# Reshaping a minibinder against the N-acetyltransferase GCN5

Our target was the bacterial N-acetyltransferase GCN5: MAVRLATINDSTEILKVYKQYIDTAITFEYELPNKEEFKERVKGIITLYPYLVYEEEGKIIAYAYANRYKERAAYQWGAELSIYIDANYTSKGIGKILCLKLIELLKIQGVRTIYGCVTLPNDKSEKLQISLGFKKIGIYHNAGYKCGKWRDVAWFEKSIAIYDENPKEFVPITKIPEYKILKILELDHFNN

We began with this 63-residue minibinder: MKLSEEQVAEIEFILDILEQELKQWFSDVLNRDDYSEDDGYDASKIYVEIRDAIKRIRAIVRQ

In silico complex, binder last:
């Protein structure tokens, strides 16, 4: 099994994992994007943020990525995380592995705060957030409608670095030297 | 000409050892107190080449 950066060529296999959730409230998207739409979505992320795939025997069984929290420049030191795991592979610690590796990459990029949101109820996702040191900061009540119900969304945050007075600008993932990425993704005993 | 199951298992075991030694070497380079960014760059090129060679050999022997 291996964790690596996604490429645009992974988009079809990533979509197979996402497809498992389209008829649930875990995503607020109503219709599965077609292959080209999803490919463009992946392309829009991988130029700036880490997009990881978890492979087992050559098959992508999970993915996780960070994205811009909000567009305005003052937000550049925050990121929102998303994690999707093949339904047959949940509760195996894969989400924790992916999140910890994302956090280490985001630290190099200069990110100070990470966010996650969870459509309620979702005890597994809430437990994962808490186990990773996130804290719940609030609930958007009746945030969206799907699967016949108005759904609450809980928001979580975690500080991953100090808030210094003169932060260096955010560094895109494409500007991180490959050896630093390989260290985090492929040398397990350096992820302390 | 096909490899026996025993030959495949032996090759896989050797590749596992090589992969573990490669990762240990790369880790040792990156943990030196005096390593430079150039050392990290050079080591990563070697690491990727050998890792990918091991991956290709596994694919061939599993056919």
């Amino acid at each position: 099994m291996a964790v690596r950066l996604a490429t645009i060529n992974d988009s079809t296999e990533i979509l197979k994992v996402y497809k498992q959730y389209i008829d649930t409230a875990i995503t607020f998207e109503y219709e599965l994007p077609n292959k080209e739409e999803f490919k463009e979505r992946v392309k829009g992320i991988i130029t700036l943020y880490p997009y990881l795939v978890y492979e087992e025997e050559g098959k992508i069984i999970a993915y996780a990525y960070a994205n811009r929290y909000k567009e305005r420049a003052a937000y550049q030191w925050g990121a929102e995380l998303s994690i999707y795991i093949d339904a047959n592979y949940t509760s195996k610690g894969i989400g924790k592995i992916l999140c910890l590796k994302l956090i280490e990459l985001l630290k190099i990029q200069g990110v100070r705060t990470i966010y996650g949101c969870v459509t309620l109820p979702n005890d597994k996702s809430e437990k994962l957030q808490i186990s990773l040191g996130f804290k719940k900061i609030g609930i958007y009540h009746n945030a969206g409608y799907k699967c016949g119900k108005w759904r609450d969304v809980a928001w979580f945050e975690k500080s991953i670095a100090i808030y210094d007075e003169n932060p260096k600008e955010f560094v895109p993932i494409t500007k991180i030297p490959e050896y630093k990425i390989l260290k985090i993704l492929e040398l397990d005993h350096f992820n302390n | 000409m096909k490899l026996s199951e025993e030959q495949v298992a032996e090759i896989e075991f050797i590749l596992d050892i090589l992969e573990q030694e490669l990762k240990q070497w790369f880790s040792d380079v990156l943990n030196r107190d005096d390593y430079s960014e150039d050392d990290g760059y050079d080591a990563s090129k070697i690491y990727v080449e050998i890792r990918d060679a091991i991956k290709r050999i596994r694919a061939i022997v599993r056919q």

The site was a mostly helical stretch of the target, from Pro177 to Leu187. From the binder's first helix, Phe26 lay against the target's Tyr179, Leu182 and Leu187, flanked by Lys23 and Leu30. From the second, Tyr47 and Arg51 met the target's Glu186.

Every structure and binding change you will meet here was computed by a model, with nothing measured. Each design was compared with the best so far, which I'll call the parent.

## Arginine in place of Glu37

Arginine in place of the binder's Glu37 was a probable impairment, and a large one. The glutamate had only grazed the target's Tyr179, and the mutant could not be placed reliably. So faint a contact did little to explain the loss.

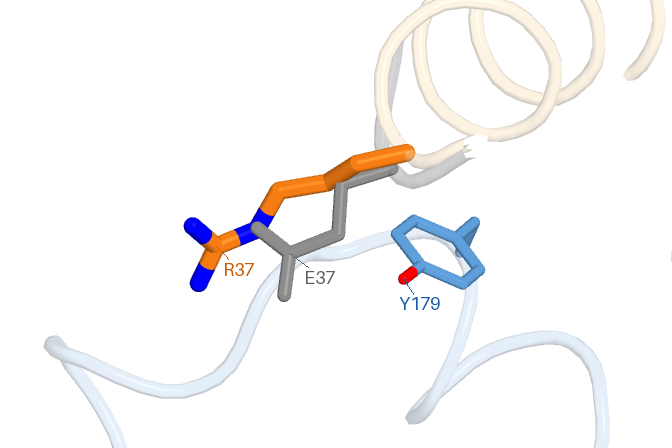
Arginine in place of Glu37, laid onto the parent's pose near Tyr179, with the old side chain gray, the new one orange and target residues blue. These views use one predicted model apiece and draw its polar contacts as dashes; the text counts only contacts that most of the models share.

## Threonine in place of Ser27, serine in place of Glu37

Introducing Thr27 and Ser37 sharply decreased predicted affinity. The original residues had merely brushed the target's Leu187 and Tyr179, respectively. With no dependable pose, we could blame neither mutation alone.

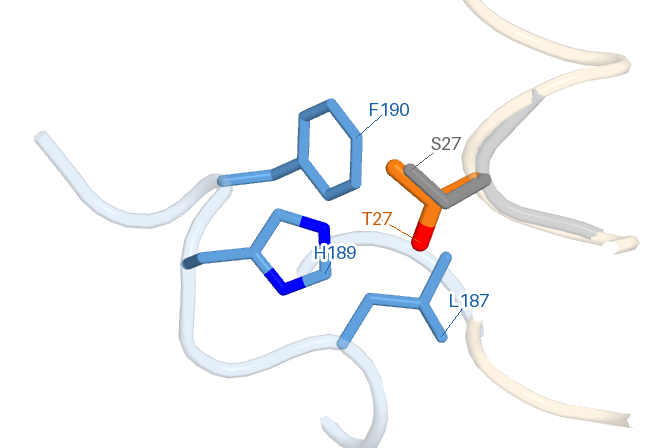
Threonine in place of Ser27, laid onto the parent's pose beside the target's Leu187, His189 and Phe190.

## Valine in place of Ser27, aspartate in place of Glu37, tyrosine in place of Arg51

These three mutations lowered expected affinity greatly, again leaving the pose uncertain. Beyond the light contacts at 27 and 37, Arg51 had formed a salt bridge with the target's Glu186. Neutral tyrosine cannot do that, which may have contributed.

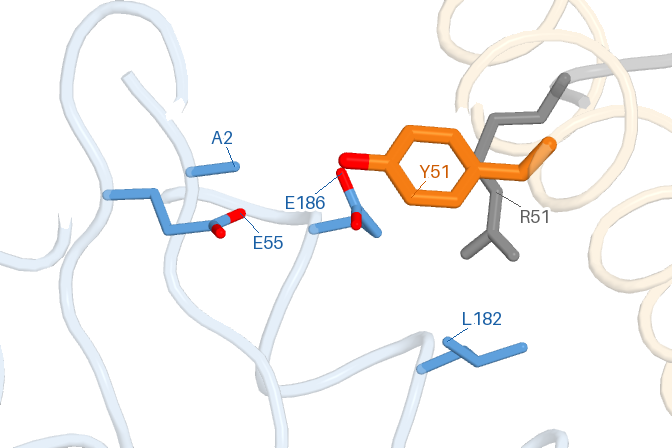
Tyrosine in place of Arg51, with the target's Ala2, Glu55, Leu182 and Glu186.

## Alanine in place of Val48

Alanine here was a probable impairment, and no reliable pose emerged. Val48 had sat just within reach of the target's Glu178 and Leu182, so perhaps even that marginal nonpolar cover mattered.

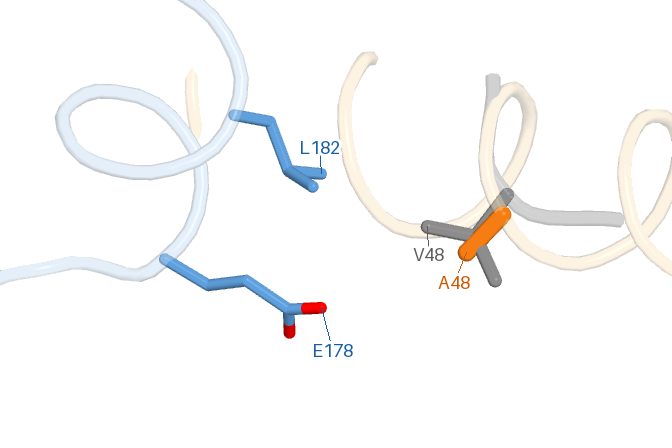
Alanine in place of Val48, near the target's Glu178 and Leu182.

## Glutamine in place of Tyr47

Introducing glutamine decreased modelled affinity severely. Tyr47 had rested against the target's Leu182 and Glu186, hydrogen-bonding to the latter. Glutamine can hydrogen-bond too, but lacks the ring's reach and broad face, which may be why no convincing pose remained.

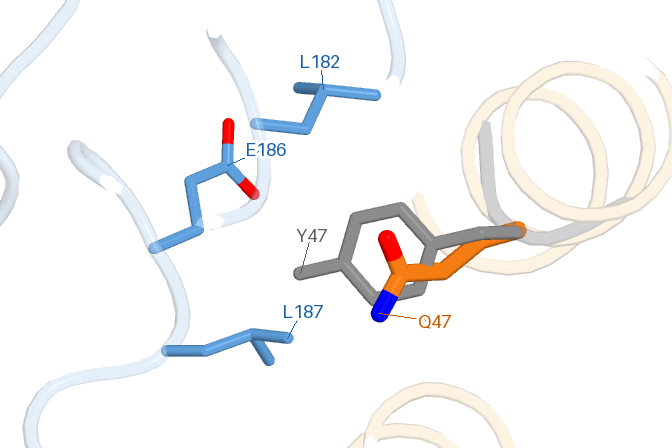
Glutamine in place of Tyr47, laid onto the parent's pose by the target's Leu182, Glu186 and Leu187.

## Arginine in place of Ser27

Introducing arginine raised the binder's predicted affinity. Where serine had hardly reached the target's Leu187, arginine lay against it and hydrogen-bonded to its backbone. A long side chain ending in hydrogen-bond donors seemed to suit that gap, and this design became the parent.

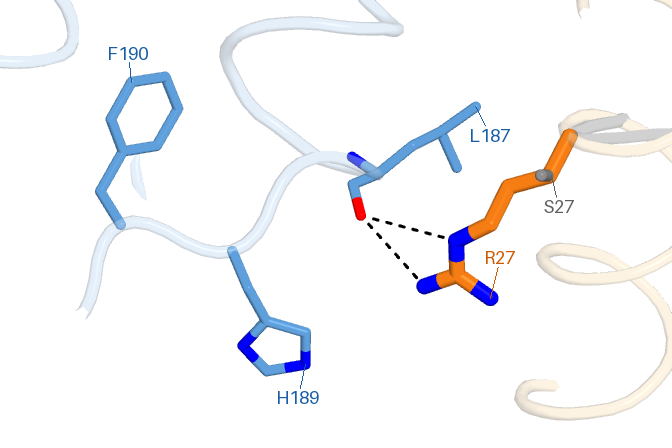
Arginine in place of Ser27, with the target's Leu187, His189 and Phe190.

## Glutamate in place of Tyr41, alanine in place of Ser44

This pair was a probable improvement. Glu41 settled against the target's Tyr179, which the tyrosine had only skimmed, while Ala44 kept serine's contact with that ring. Alanine favors helices and offers a small nonpolar surface, though we could not divide the credit. Both mutations were carried forward.

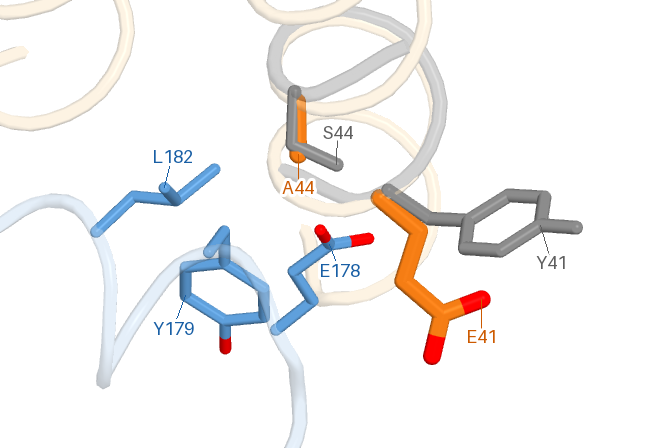
Alanine in place of Ser44 and glutamate in place of Tyr41, with the target's Glu178, Tyr179 and Leu182.

## Arginine in place of Lys23, phenylalanine in place of Tyr47

Introducing Arg23 and Phe47 decreased computed affinity. Arg23 kept lysine's contact with the target's Leu187 and added a salt bridge to Glu186. But Phe47, lacking a hydroxyl, lost the hydrogen bond to Glu186, along with contacts to both target leucines. The binder's Arg27 also let go of Leu187, and Arg51 stopped packing against Glu186. One new salt bridge apparently could not repay all that.

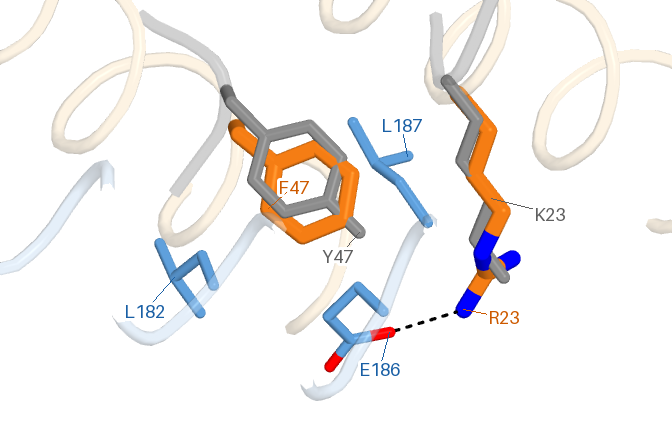
Phenylalanine in place of Tyr47 and arginine in place of Lys23, with the target's Leu182, Glu186 and Leu187.

## Lysine in place of Glu41

Introducing lysine left expected affinity about where it was. Both side chains leaned on the target's Tyr179, suggesting that their carbon stems mattered more than their charge. The parent kept its glutamate.

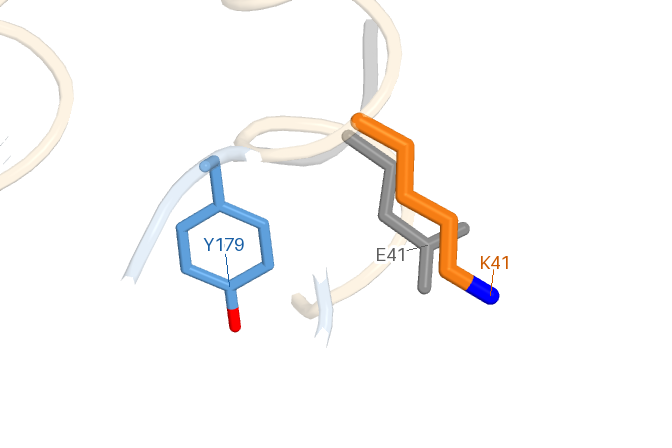
Lysine in place of Glu41, beside the target's Tyr179.

## Serine in place of Tyr35, valine in place of Gly40, leucine in place of Ala44

Together these were a probable impairment. Val40 gained a hold on the target's Tyr179, but Ser35, in the binder's loop, lost tyrosine's contact there, and Leu44 shifted from Tyr179 to Glu178. The binder's Phe26 came off Tyr179 and Leu182, and Glu41 off Tyr179, although Lys23 gained a hydrogen bond to the Glu186 backbone. The added bulk may have pried the surfaces apart.

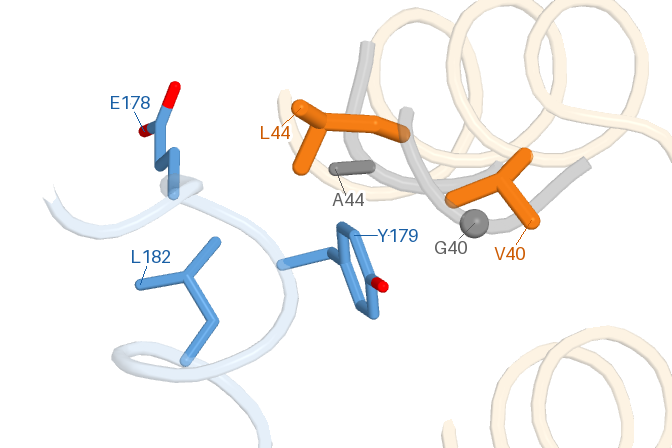
Leucine in place of Ala44 and valine in place of Gly40, with the target's Glu178, Tyr179 and Leu182.

## Glutamate in place of Arg27, phenylalanine in place of Leu30

Introducing Glu27 and Phe30 decreased predicted affinity steeply. Glu27 still touched the target's Leu187, but a carboxylate cannot donate the backbone hydrogen bond that arginine had made. Phe30 retained leucine's partners, Tyr179 and Lys183, yet the binder's Phe26 and Tyr35 lost Tyr179, and Tyr47 lost Leu182. Both the missing bond and crowding were plausible causes.

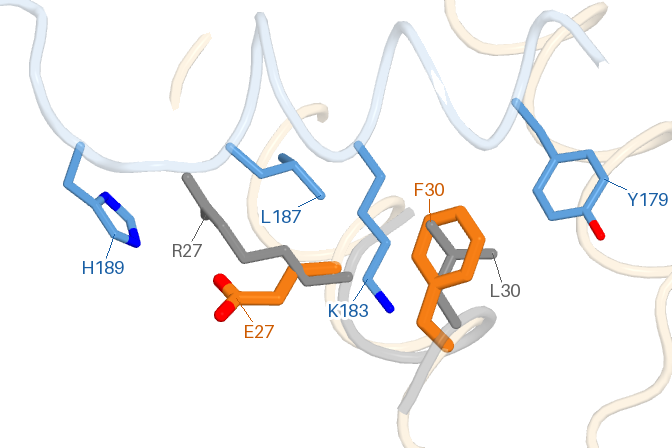
Phenylalanine in place of Leu30 and glutamate in place of Arg27, with the target's Tyr179, Lys183, Leu187 and His189.

## Alanine in place of Glu21, phenylalanine in place of Tyr47, lysine in place of Glu49

This trio lowered modelled affinity. Positions 21 and 49 made no lasting target contact before or after. Phe47 kept the target's Leu182 and Glu186 but lost Leu187 and the hydrogen bond. Arg27 and Arg51 lost packing again, while Glu41 reached the target's Pro177. Two weaker phenylalanine designs pointed toward the tyrosine hydroxyl, though neither isolated it.

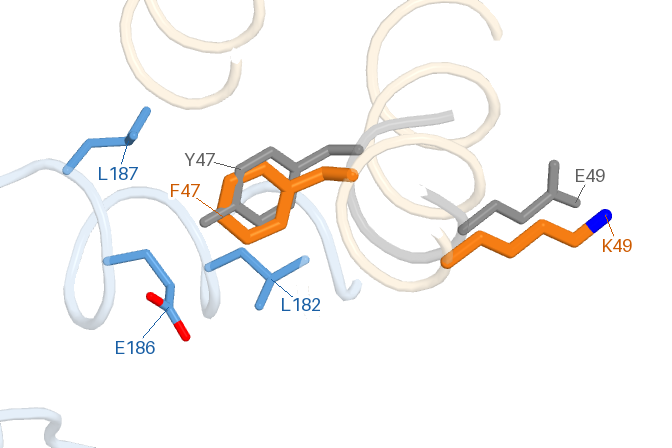
Phenylalanine in place of Tyr47 and lysine in place of Glu49, with the target's Leu182, Glu186 and Leu187.

## Asparagine in place of Tyr47, histidine in place of Arg51

Asn47 and His51 were a probable impairment of large size, with no trustworthy pose. The mutations replaced both of the binder's polar partners for the target's Glu186. Shorter side chains, with histidine mostly uncharged, presumably could not stand in for them.

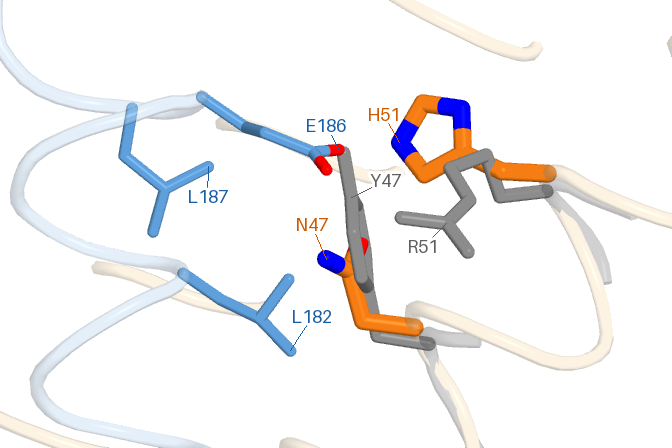
Asparagine in place of Tyr47 and histidine in place of Arg51, laid onto the parent's pose by the target's Leu182, Glu186 and Leu187.

## Alanine in place of Glu21, lysine in place of Gly40, arginine in place of Ala53

Introducing these three increased computed affinity. Lys40 lay against the target's Tyr179, which glycine had scarcely touched, while positions 21 and 53 stayed clear of the target. The binder's Glu41 picked up Pro177 and Val48 closed on Leu182, though Tyr35 left Tyr179. Lysine's long stem was the most visible explanation, but it was not tested alone. All three entered the parent.

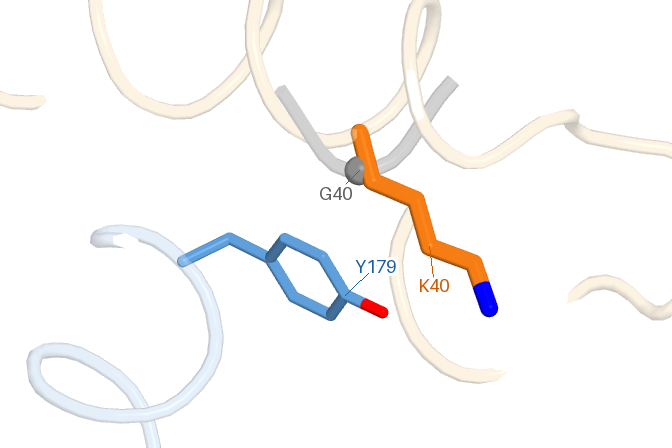
Lysine in place of Gly40, beside the target's Tyr179.

## Methionine in place of Phe26, asparagine in place of Lys40, tyrosine in place of Val48

These mutations lowered expected affinity. Met26 held the target's Leu182 and Leu187 but lost Tyr179. Asn40 still touched Tyr179, and Tyr48 added Glu178 to valine's Leu182 contact. Losing the ring that had spanned three target residues was one likely cost.

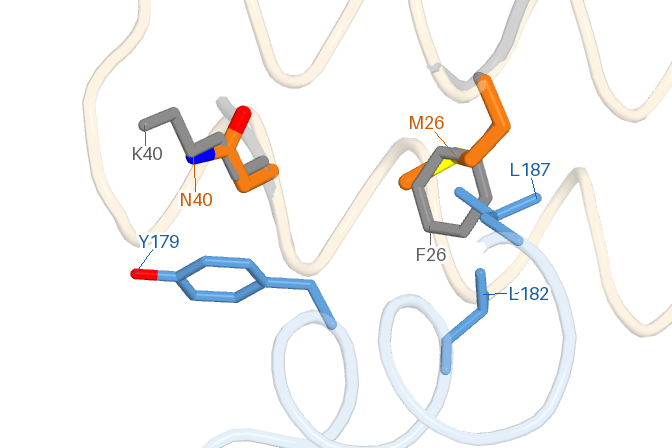
Methionine in place of Phe26 and asparagine in place of Lys40, with the target's Tyr179, Leu182 and Leu187.

## Phenylalanine in place of Leu30, proline in place of Glu37

Phe30 and Pro37 were a probable impairment. Phe30 added the target's Lys180 to its contacts with Tyr179 and Lys183. But in this parent, Glu37 both packed against Tyr179 and hydrogen-bonded to it, and proline barely reached it. That loss may have outweighed the extra contact.

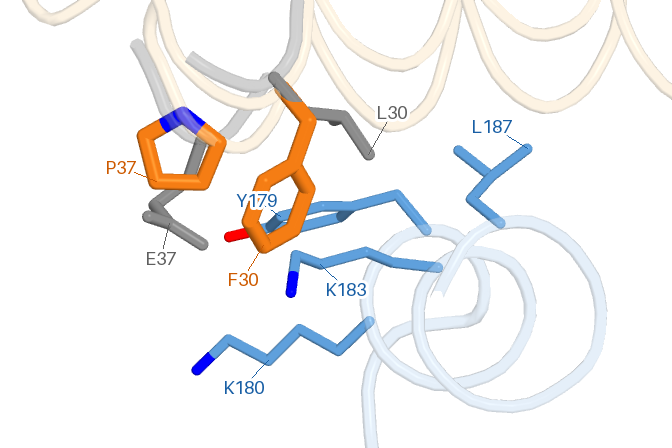
Phenylalanine in place of Leu30 and proline in place of Glu37, with the target's Tyr179, Lys180, Lys183 and Leu187.

## What this target wanted

The best design carried Ala21, Arg27, Lys40, Glu41, Ala44 and Arg53: MKLSEEQVAEIEFILDILEQALKQWFRDVLNRDDYSEDDKEDAAKIYVEIRDRIKRIRAIVRQ

Its interface was modelled with confidence, and it was predicted to bind far better than our starting design.

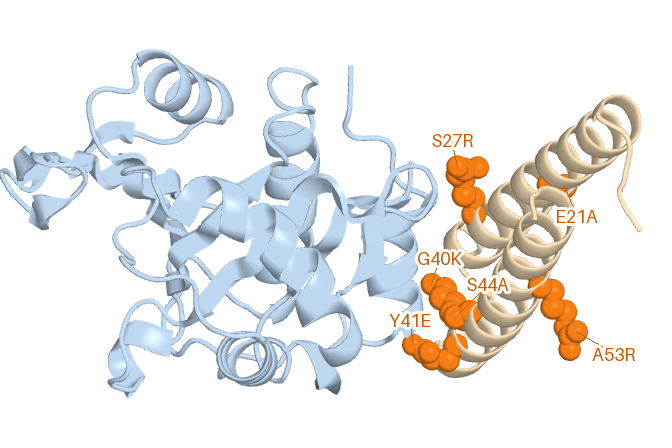
The final complex, with the target pale blue, the binder pale orange and side chains that differ from the start as orange spheres.

So what did the predictions favor? Around the target's Tyr179, they favored a close wrap of Phe26, Leu30, a small Ala44, a hydrogen-bonding Glu37 and long side chains at 40 and 41. Position 41 had tolerated either charge; in the final model its glutamate hydrogen-bonded to the target's Glu178 backbone despite their like charges.

At the target's Glu186, they favored Tyr47 and Arg51 for a hydrogen bond and a salt bridge. Phe26, Tyr47 and Val48 covered the target's Leu182, while Leu187 suited a long donor, Arg27, reaching its backbone.

As for what to avoid, every design that replaced Glu37, Tyr47 or Arg51 was predicted to bind worse, as was trimming Val48 to alanine. The predictions also disfavored an acid at 27, methionine at 26 and extra bulk at 30 or 44, though each of those came only alongside other mutations.